The target was the beta-lactamase hydrolase-like protein phosphatase-like domain-containing protein from Alcaligenaceae.

Target sequence: MIETSFTQLNEDYAVAPQMSPDEVRTAAKQGFKSLLINRPDGEGGPAQPTSQEMIELAESLGMTAVYLPIISGGPTEADVEEFAIVIETLPKPVLAYCRSGNRSATTYALAVARES

Starting minibinder sequence: MSEEERVEEKAKELVRNYYRRRGYPPGFRRELVEFYKNGSSSFFEKYFTPRELEIVRRMFRRILRRVQ

This is the structural model for those sequences.
Amino acid sequence: MIETSFTQLNEDYAVAPQMSPDEVRTAAKQGFKSLLINRPDGEGGPAQPTSQEMIELAESLGMTAVYLPIISGGPTEADVEEFAIVIETLPKPVLAYCRSGNRSATTYALAVARES
Amino acid sequence: MSEEERVEEKAKELVRNYYRRRGYPPGFRRELVEFYKNGSSSFFEKYFTPRELEIVRRMFRRILRRVQ
Repeated sequence: MIETSFTQLNEDYAVAPQMSPDEVRTAAKQGFKSLLINRPDGEGGPAQPTSQEMIELAESLGMTAVYLPIISGGPTEADVEEFAIVIETLPKPVLAYCRSGNRSATTYALAVARES
Repeated sequence: MSEEERVEEKAKELVRNYYRRRGYPPGFRRELVEFYKNGSSSFFEKYFTPRELEIVRRMFRRILRRVQ
């Protein structure tokens, strides 16, 4: 299996740009326990897999999966608070994605800051 | 598993289930905000005794102290 370009931030958390279904399968094989979808549905047009499709796929592979959209230009303070609670609930390691991975990385840094 | 751990794990499961549901109305964030700021939530009150609710409130306050 060819490794994907997931960017590992620490032992518990990695980010990626928009994932394909094949990349979700790769993530499951690599041992990720959770998929966190930060890209709002529809943002990339009709070619973007919906959060529903990606959650169903991840769950079929034994992962936990959740949809927590962060609007481009975010995160807001509210996004960070919600993310902090949600990330605490997810089995680790977690793989999150948005369009480029930046929102997923920035929000994590703000939500799981200095005391972890 | 201690009572605190059991209660915390139940609360985490409820949060996860909320965010995986399709078609569920938005607004769980408002429930979280009302709960940790004001100590009440019609959602969590369905699942926990008053003693257990205090454990959940402490957990949310702990998580949210890490923000920023």

All structures and binding effects described here were predicted by computation, not measured in a laboratory.

Round 1 swapped L to F at position 32, in the binder's second helix, and predicted affinity stayed about the same. Both side chains rested against the target's I85, while the binder's R29 lost contact with target A78. The larger ring found no new partner, and the starting design remained the template, the best design so far and the base for further swaps.

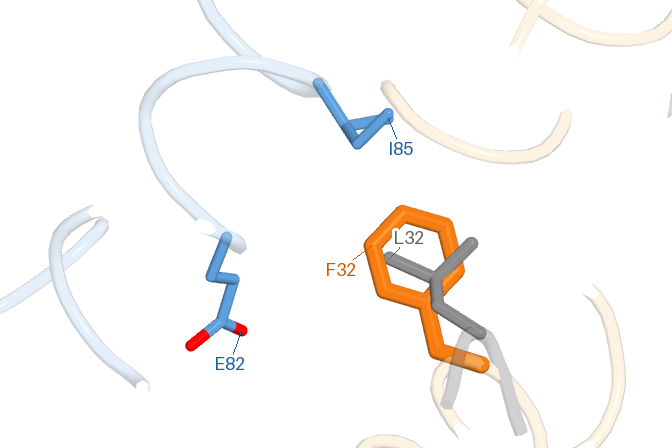
L to F at position 32 beside target E82 and I85, with the old side chain gray, the new one orange and target residues blue. In every panel, a dashed line is a polar contact in that particular model; the discussion ignores those that don't recur across predictions.

Round 2 changed R to D at position 29, also in the second helix, and predicted affinity fell sharply. The arginine had lain against target A78 and E82, whereas the variant could not be placed reliably. A negative charge facing this acidic stretch of the target was plausibly repelled.

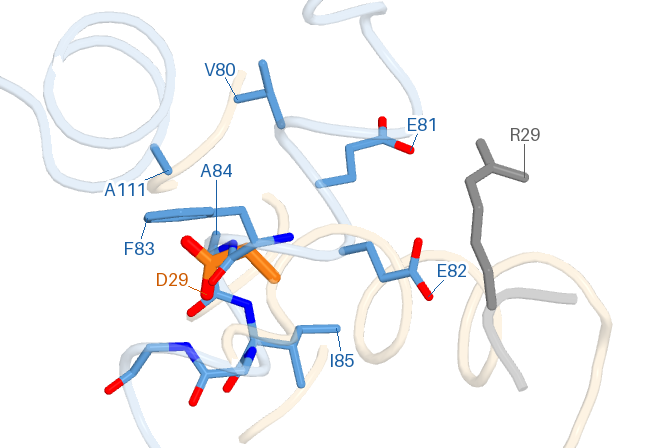
R to D at position 29, overlaid on the template's pose, near target E81, E82 and I85.

Round 3 combined R to K at position 16 with R to G at position 29 and was far inferior by the score. In the first helix, binder R16 had touched target T89 and L90 and hydrogen-bonded to the T89 backbone. No dependable pose emerged. Lysine offered different hydrogen-bond geometry and glycine could have loosened its helix, but their effects could not be separated.

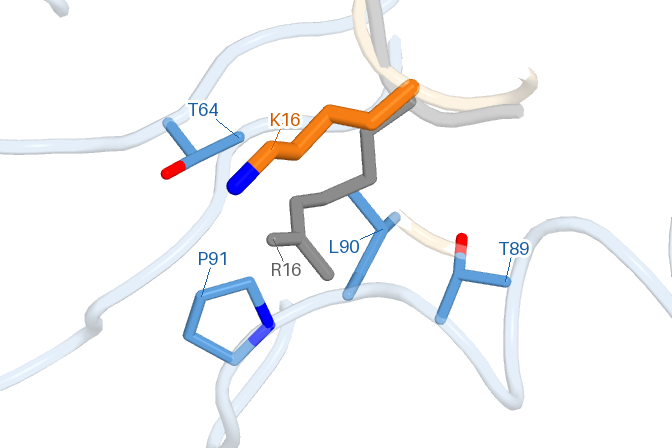
R to K at position 16, with target T64, T89, L90 and P91.

In round 4, W replaced R at position 16, and predicted affinity decreased greatly. The binding arrangement became uncertain. The rigid indole may have fitted poorly where a flexible polar side chain had reached the backbone of target T89.

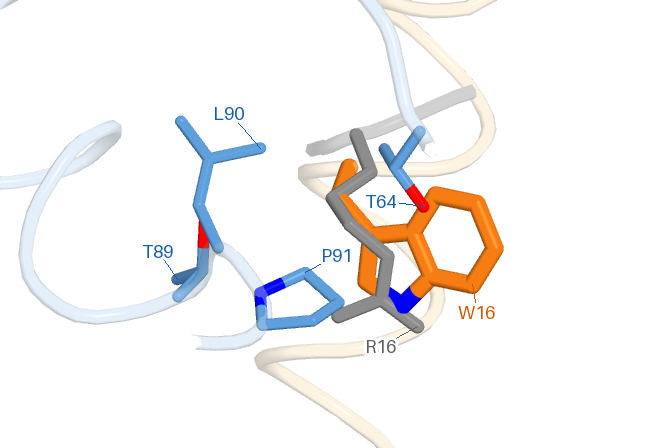
R to W at position 16, with target T64, T89, L90 and P91.

Round 5 tried F to W at position 60, in the fourth helix, and was roughly level by the score. Either ring leaned on target I85. Binder Y36 also came against I85, while binder R29 left target A78. The site seemed to tolerate extra bulk without rewarding it, and the template kept phenylalanine.

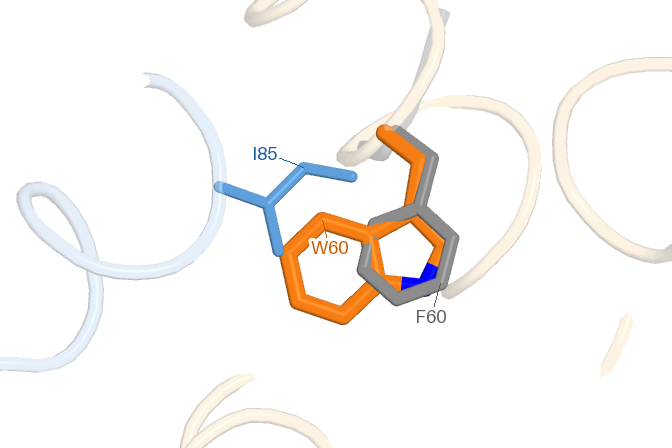
F to W at position 60, next to target I85.

With R to M at position 29 in round 6, predicted affinity fell. Methionine still touched target E82 but missed A78, and the backbone hydrogen bond between binder Q68 and target L110 disappeared. A long neutral side chain apparently could not stand in for a positive one beside the glutamate.

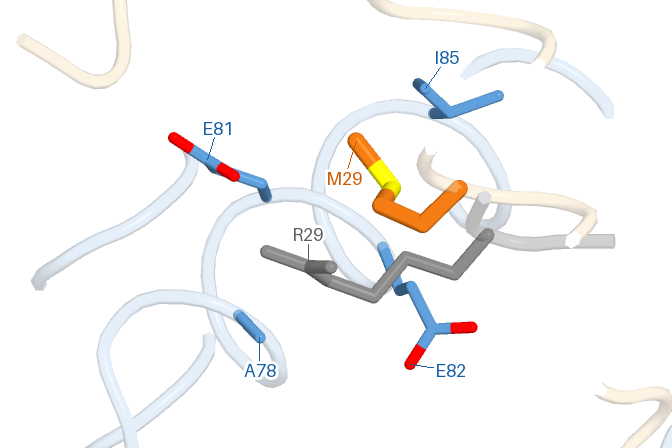
R to M at position 29, with target A78, E81, E82 and I85.

Round 7 paired R to Q at position 16 with P to R at position 25, and predicted affinity rose. Glutamine preserved the hydrogen bond to the backbone of target T89 and settled against T64 instead of T89 and L90. Position 25, in the second helix, made no lasting target contact before or after. Elsewhere, binder R29 gained contact with target D79, and binder V15 drew away from target I85. Neither swap could be credited alone, and both entered the template.

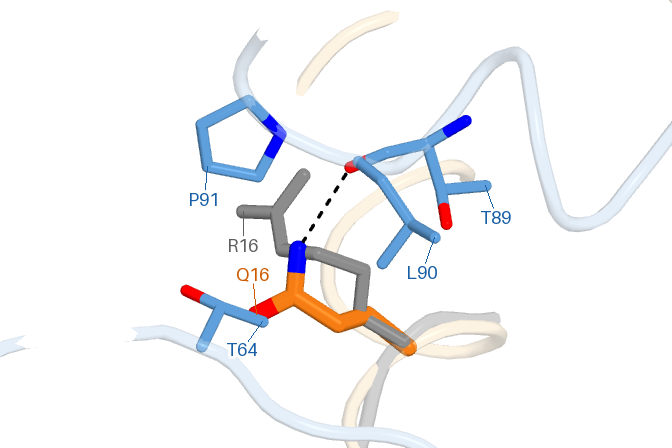
R to Q at position 16, with target T64, T89, L90 and P91.

Round 8 swapped V to W at position 67, at the end of the fourth helix, and was far inferior by the score. Valine had touched target V80 and A111; tryptophan added E81 and R114, including a backbone hydrogen bond to the latter. However, binder Q16, R29 and Q68 lost contacts with target T64, D79 and L110, respectively. The large ring may have won its local contacts at the expense of the wider fit.

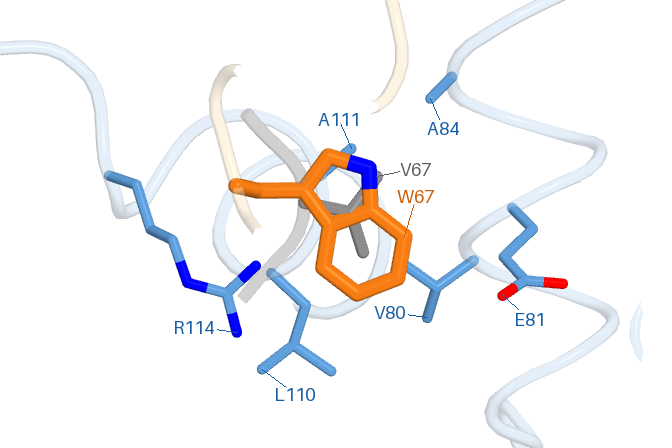
V to W at position 67, among target V80, E81, A111 and R114.

Round 9 made two swaps, R to Y at position 20 and R to Y at position 66, and predicted affinity fell steeply. These arginines, in the first and fourth helices, had formed salt bridges with target E59 and E88, respectively. Neutral tyrosines could supply neither charge pair, and the variant had no trustworthy pose. At least one arginine probably mattered.

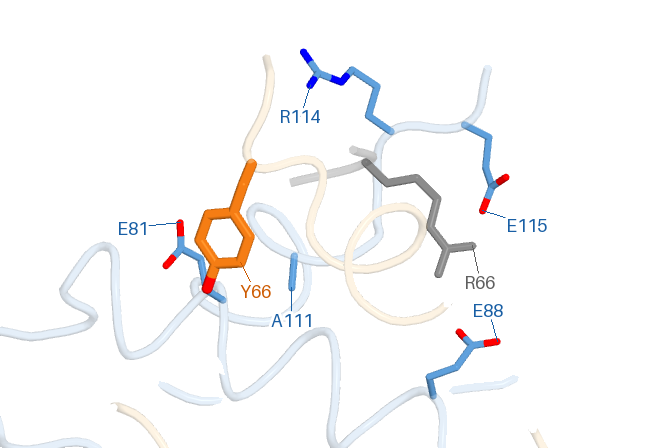
R to Y at position 66, overlaid on the template's pose, near target E88, R114 and E115.

After I to V at position 63 in round 10, predicted affinity decreased. This fourth-helix residue still met target A84, I85 and E88. Binder Q16 shifted from target T64 to T89, binder R29 stopped resting on target D79, and binder Y36 lost its hydrogen bond to target E81. Removing a single carbon may have changed how the whole binder sat.

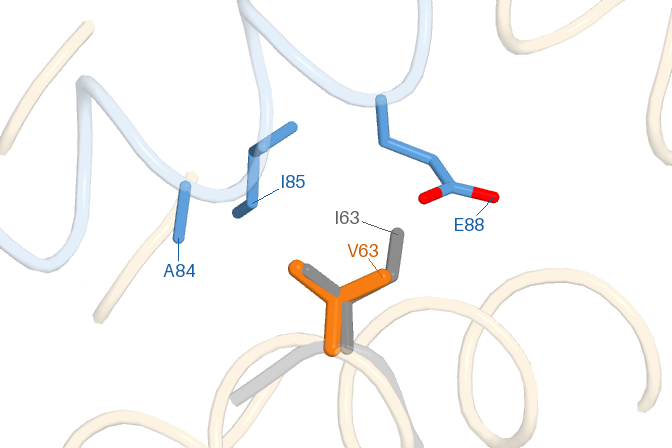
I to V at position 63, facing target A84, I85 and E88.

Round 11, with Y to R at position 19 and R to K at position 29, was far inferior by the score. Binder Y19 had nestled among target V66, L68, E82 and V86 and hydrogen-bonded to E82, while binder R29 had formed salt bridges with target D79 and E82. The variant could not be positioned with confidence. Since lysine kept the positive charge, putting arginine into a largely hydrophobic site seemed the likelier cause, though neither swap was tested alone.

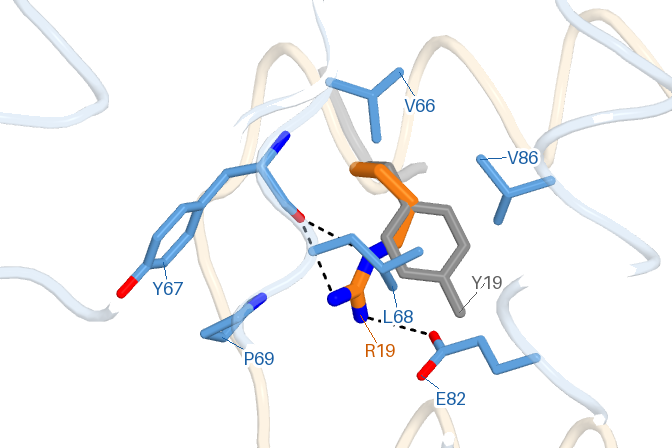
Y to R at position 19, among target V66, L68, E82 and V86.

In round 12, the swap was R to Y at position 29, and predicted affinity fell. Tyrosine lay against target A78, E81 and E82 and hydrogen-bonded to E81, but the salt bridges to D79 and E82 were gone. Binder V15 and R20 also gained packing against target I85 and E59, respectively. As with methionine, neutral contacts appeared to be a poor trade for charge pairing.

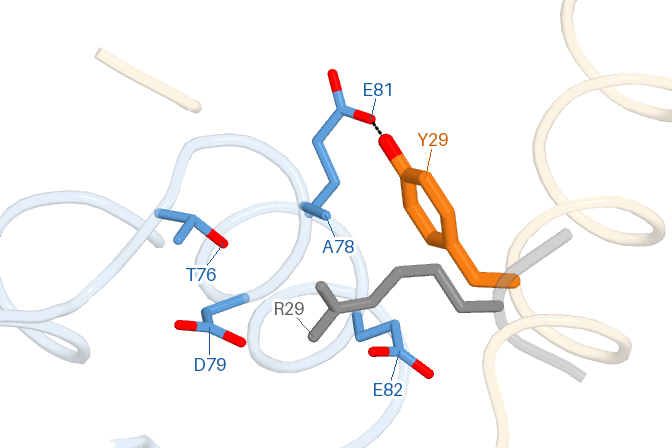
R to Y at position 29, with target A78, D79, E81 and E82.

Round 13 joined R to G at position 29 with V to L at position 67, and predicted affinity decreased sharply. Glycine offered only a backbone hydrogen bond to target E82, while leucine added target E81 to valine's contacts. Despite some new contacts elsewhere, binder Y36 and Q68 lost their hydrogen bonds to target E81 and L110. The missing salt bridges at position 29 fitted the earlier losses there, although leucine may have contributed.

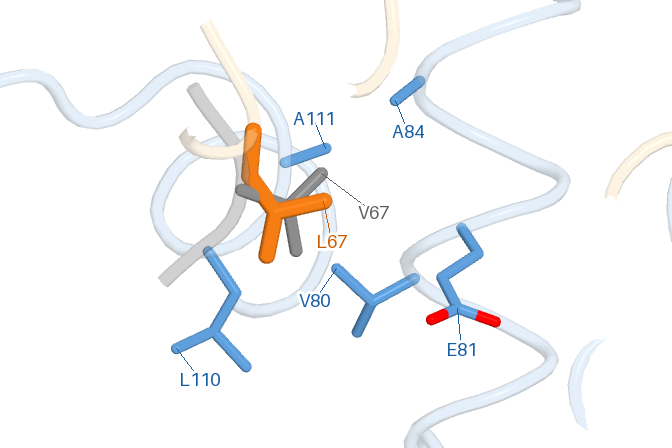
V to L at position 67, with target V80, E81, L110 and A111.

Round 14 changed V to I at position 15, in the first helix, and predicted affinity increased greatly. Valine had reached only target T89, whereas isoleucine spanned I85 and T89. Binder K12 gained a salt bridge with target E88, binder Y36 pressed against target E81, and binder R66 formed a backbone hydrogen bond with target A113, although binder R29 eased off target D79. The extra carbon probably filled a small gap and helped seat the binder. This design became the template.

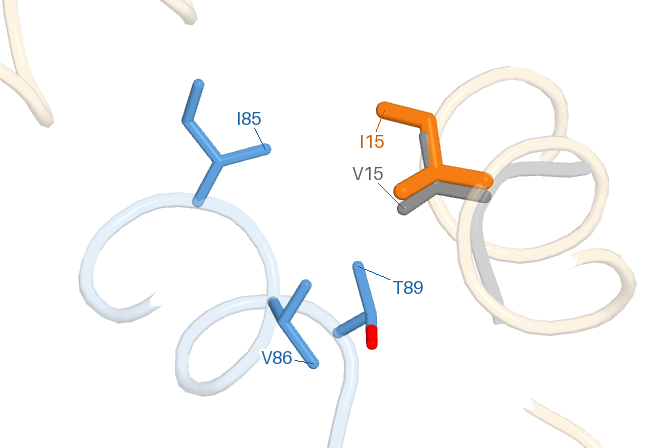
V to I at position 15, beside target I85, V86 and T89.

Round 15 tested K to A at position 12 with R to L at position 22 and proved far inferior by the score. Binder K12, in the first helix, had paired with target E88 and rested on T89; binder R22, in the second, had only grazed target Q52. No reliable pose remained. Loss of the salt bridge was a reasonable explanation, but the leucine could not be ruled out.

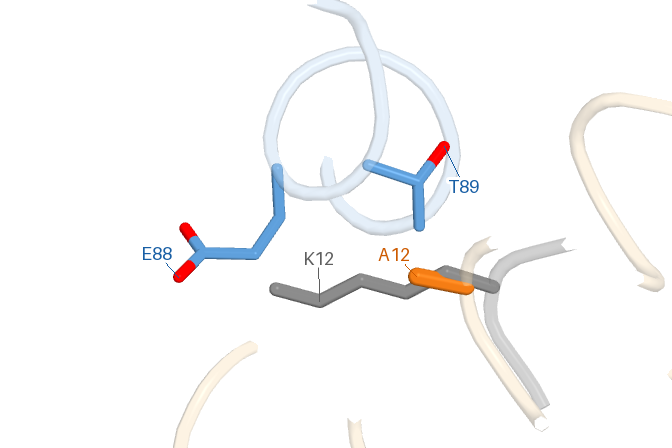
K to A at position 12, beside target E88 and T89.

When round 16 swapped R to N at position 21, in the loop after the first helix, predicted affinity fell steeply. Arginine had formed a salt bridge with target E59, while the shorter, neutral asparagine held no lasting contact. Binder R66 also lost a backbone hydrogen bond to target R114, though binder R29 regained packing against target D79. Reach and charge seemed to matter even in this loop.

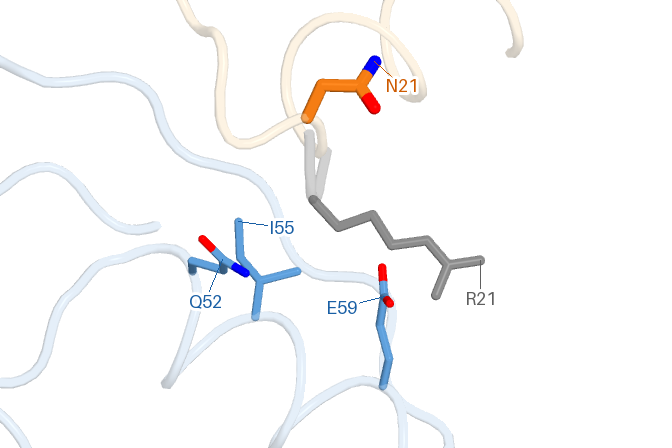
R to N at position 21, with target Q52, I55 and E59.

Round 17 combined Q to L at position 16 with V to W at position 67 and was inferior by the score. Leucine touched target T64 and T89 but could not reproduce glutamine's hydrogen bond, and tryptophan merely brushed target E81. Backbone hydrogen bonds from binder Y19 to target Y67 and from binder Q68 to target L110 also vanished. Tryptophan here had already hurt an earlier template, so leucine's share remained unclear.

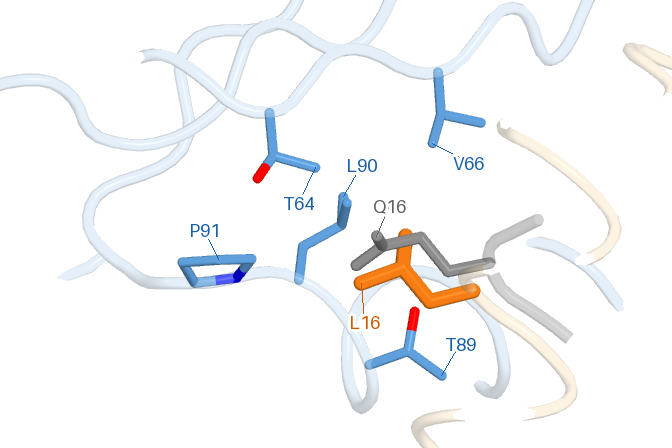
Q to L at position 16, with target T64, V66, T89 and L90.

Round 18 paired R to P at position 22 with F to L at position 43, and predicted affinity rose. Where arginine had skimmed target Q52, proline tucked against S51, Q52, I55 and Y67. Position 43, in the third helix, had no persistent target contact with either residue. Binder R25 now touched target P69 and formed a salt bridge with E82, while binder I15 left target I85 and binder Y24 left target Y67 and P69. A compact proline plausibly suited both the start of the second helix and this patch, but its effect was not isolated. Both swaps were kept.

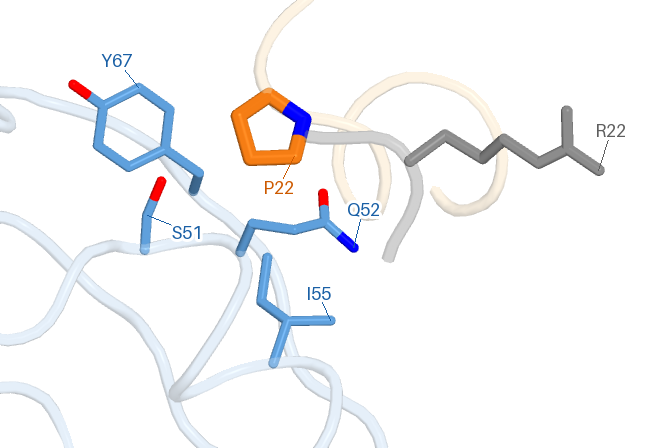
R to P at position 22, with the earlier binder overlaid on the new pose, near target S51, Q52, I55 and Y67.

In round 19, F to W at position 60 came with R to V at position 66, and predicted affinity decreased greatly. Tryptophan extended from target I85 to E88 and T89, but position 66 lost its salt bridge to target E88 and its backbone hydrogen bonds to A113 and R114. The binder shifted, gaining some second-helix contacts while its K12 parted from target E88 and its P22 from target S51 and I55. Tryptophan alone had been neutral in the starting design, which made the loss of arginine the likelier cause.

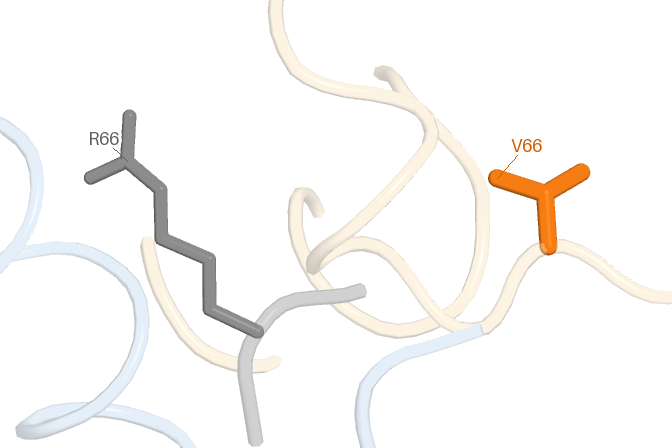
R to V at position 66, with the earlier binder overlaid on the new pose and no target residue near enough to draw.

The best design overall was the template from round 18, which was far superior to the start by the score and had a confidently predicted interface. It carried V to I at position 15, R to Q at position 16, R to P at position 22, P to R at position 25 and F to L at position 43.

Final sequence: MSEEERVEEKAKELIQNYYRRPGYRPGFRRELVEFYKNGSSSLFEKYFTPRELEIVRRMFRRILRRVQ

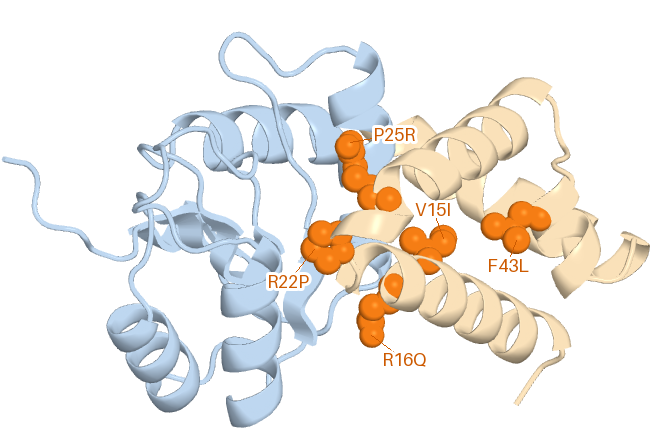
The whole final complex, with the target pale blue, the binder pale orange and side chains that differ from the start as orange spheres.

The predictions favored a close hydrophobic fit along the target helix bearing I85 and T89, supplied by binder I15, L32, Y36, F60, I63 and L64. Isoleucine was preferred to valine at positions 15 and 63, whereas bulkier side chains at 32 and 60 brought no gain. Binder Y19 provided a ring for the patch around target V66, L68 and V86 and a hydroxyl for E82. A hydrogen-bonding glutamine at 16 and a compact proline at 22 also appeared favorable, although the evidence for these three residues came from paired swaps.

Around that core, the predictions favored long, positive side chains facing the target's acids: binder K12 and R66 for target E88, binder R20 for target E59, binder R25 for target E82, and binder R29 for target D79 and E82. Binder R21 also appeared worth keeping, although its salt bridge was not among the final contacts. The changes to avoid were neutral or acidic residues at position 29, tryptophan at 16 or 67, and swaps that gave up a salt bridge for extra packing.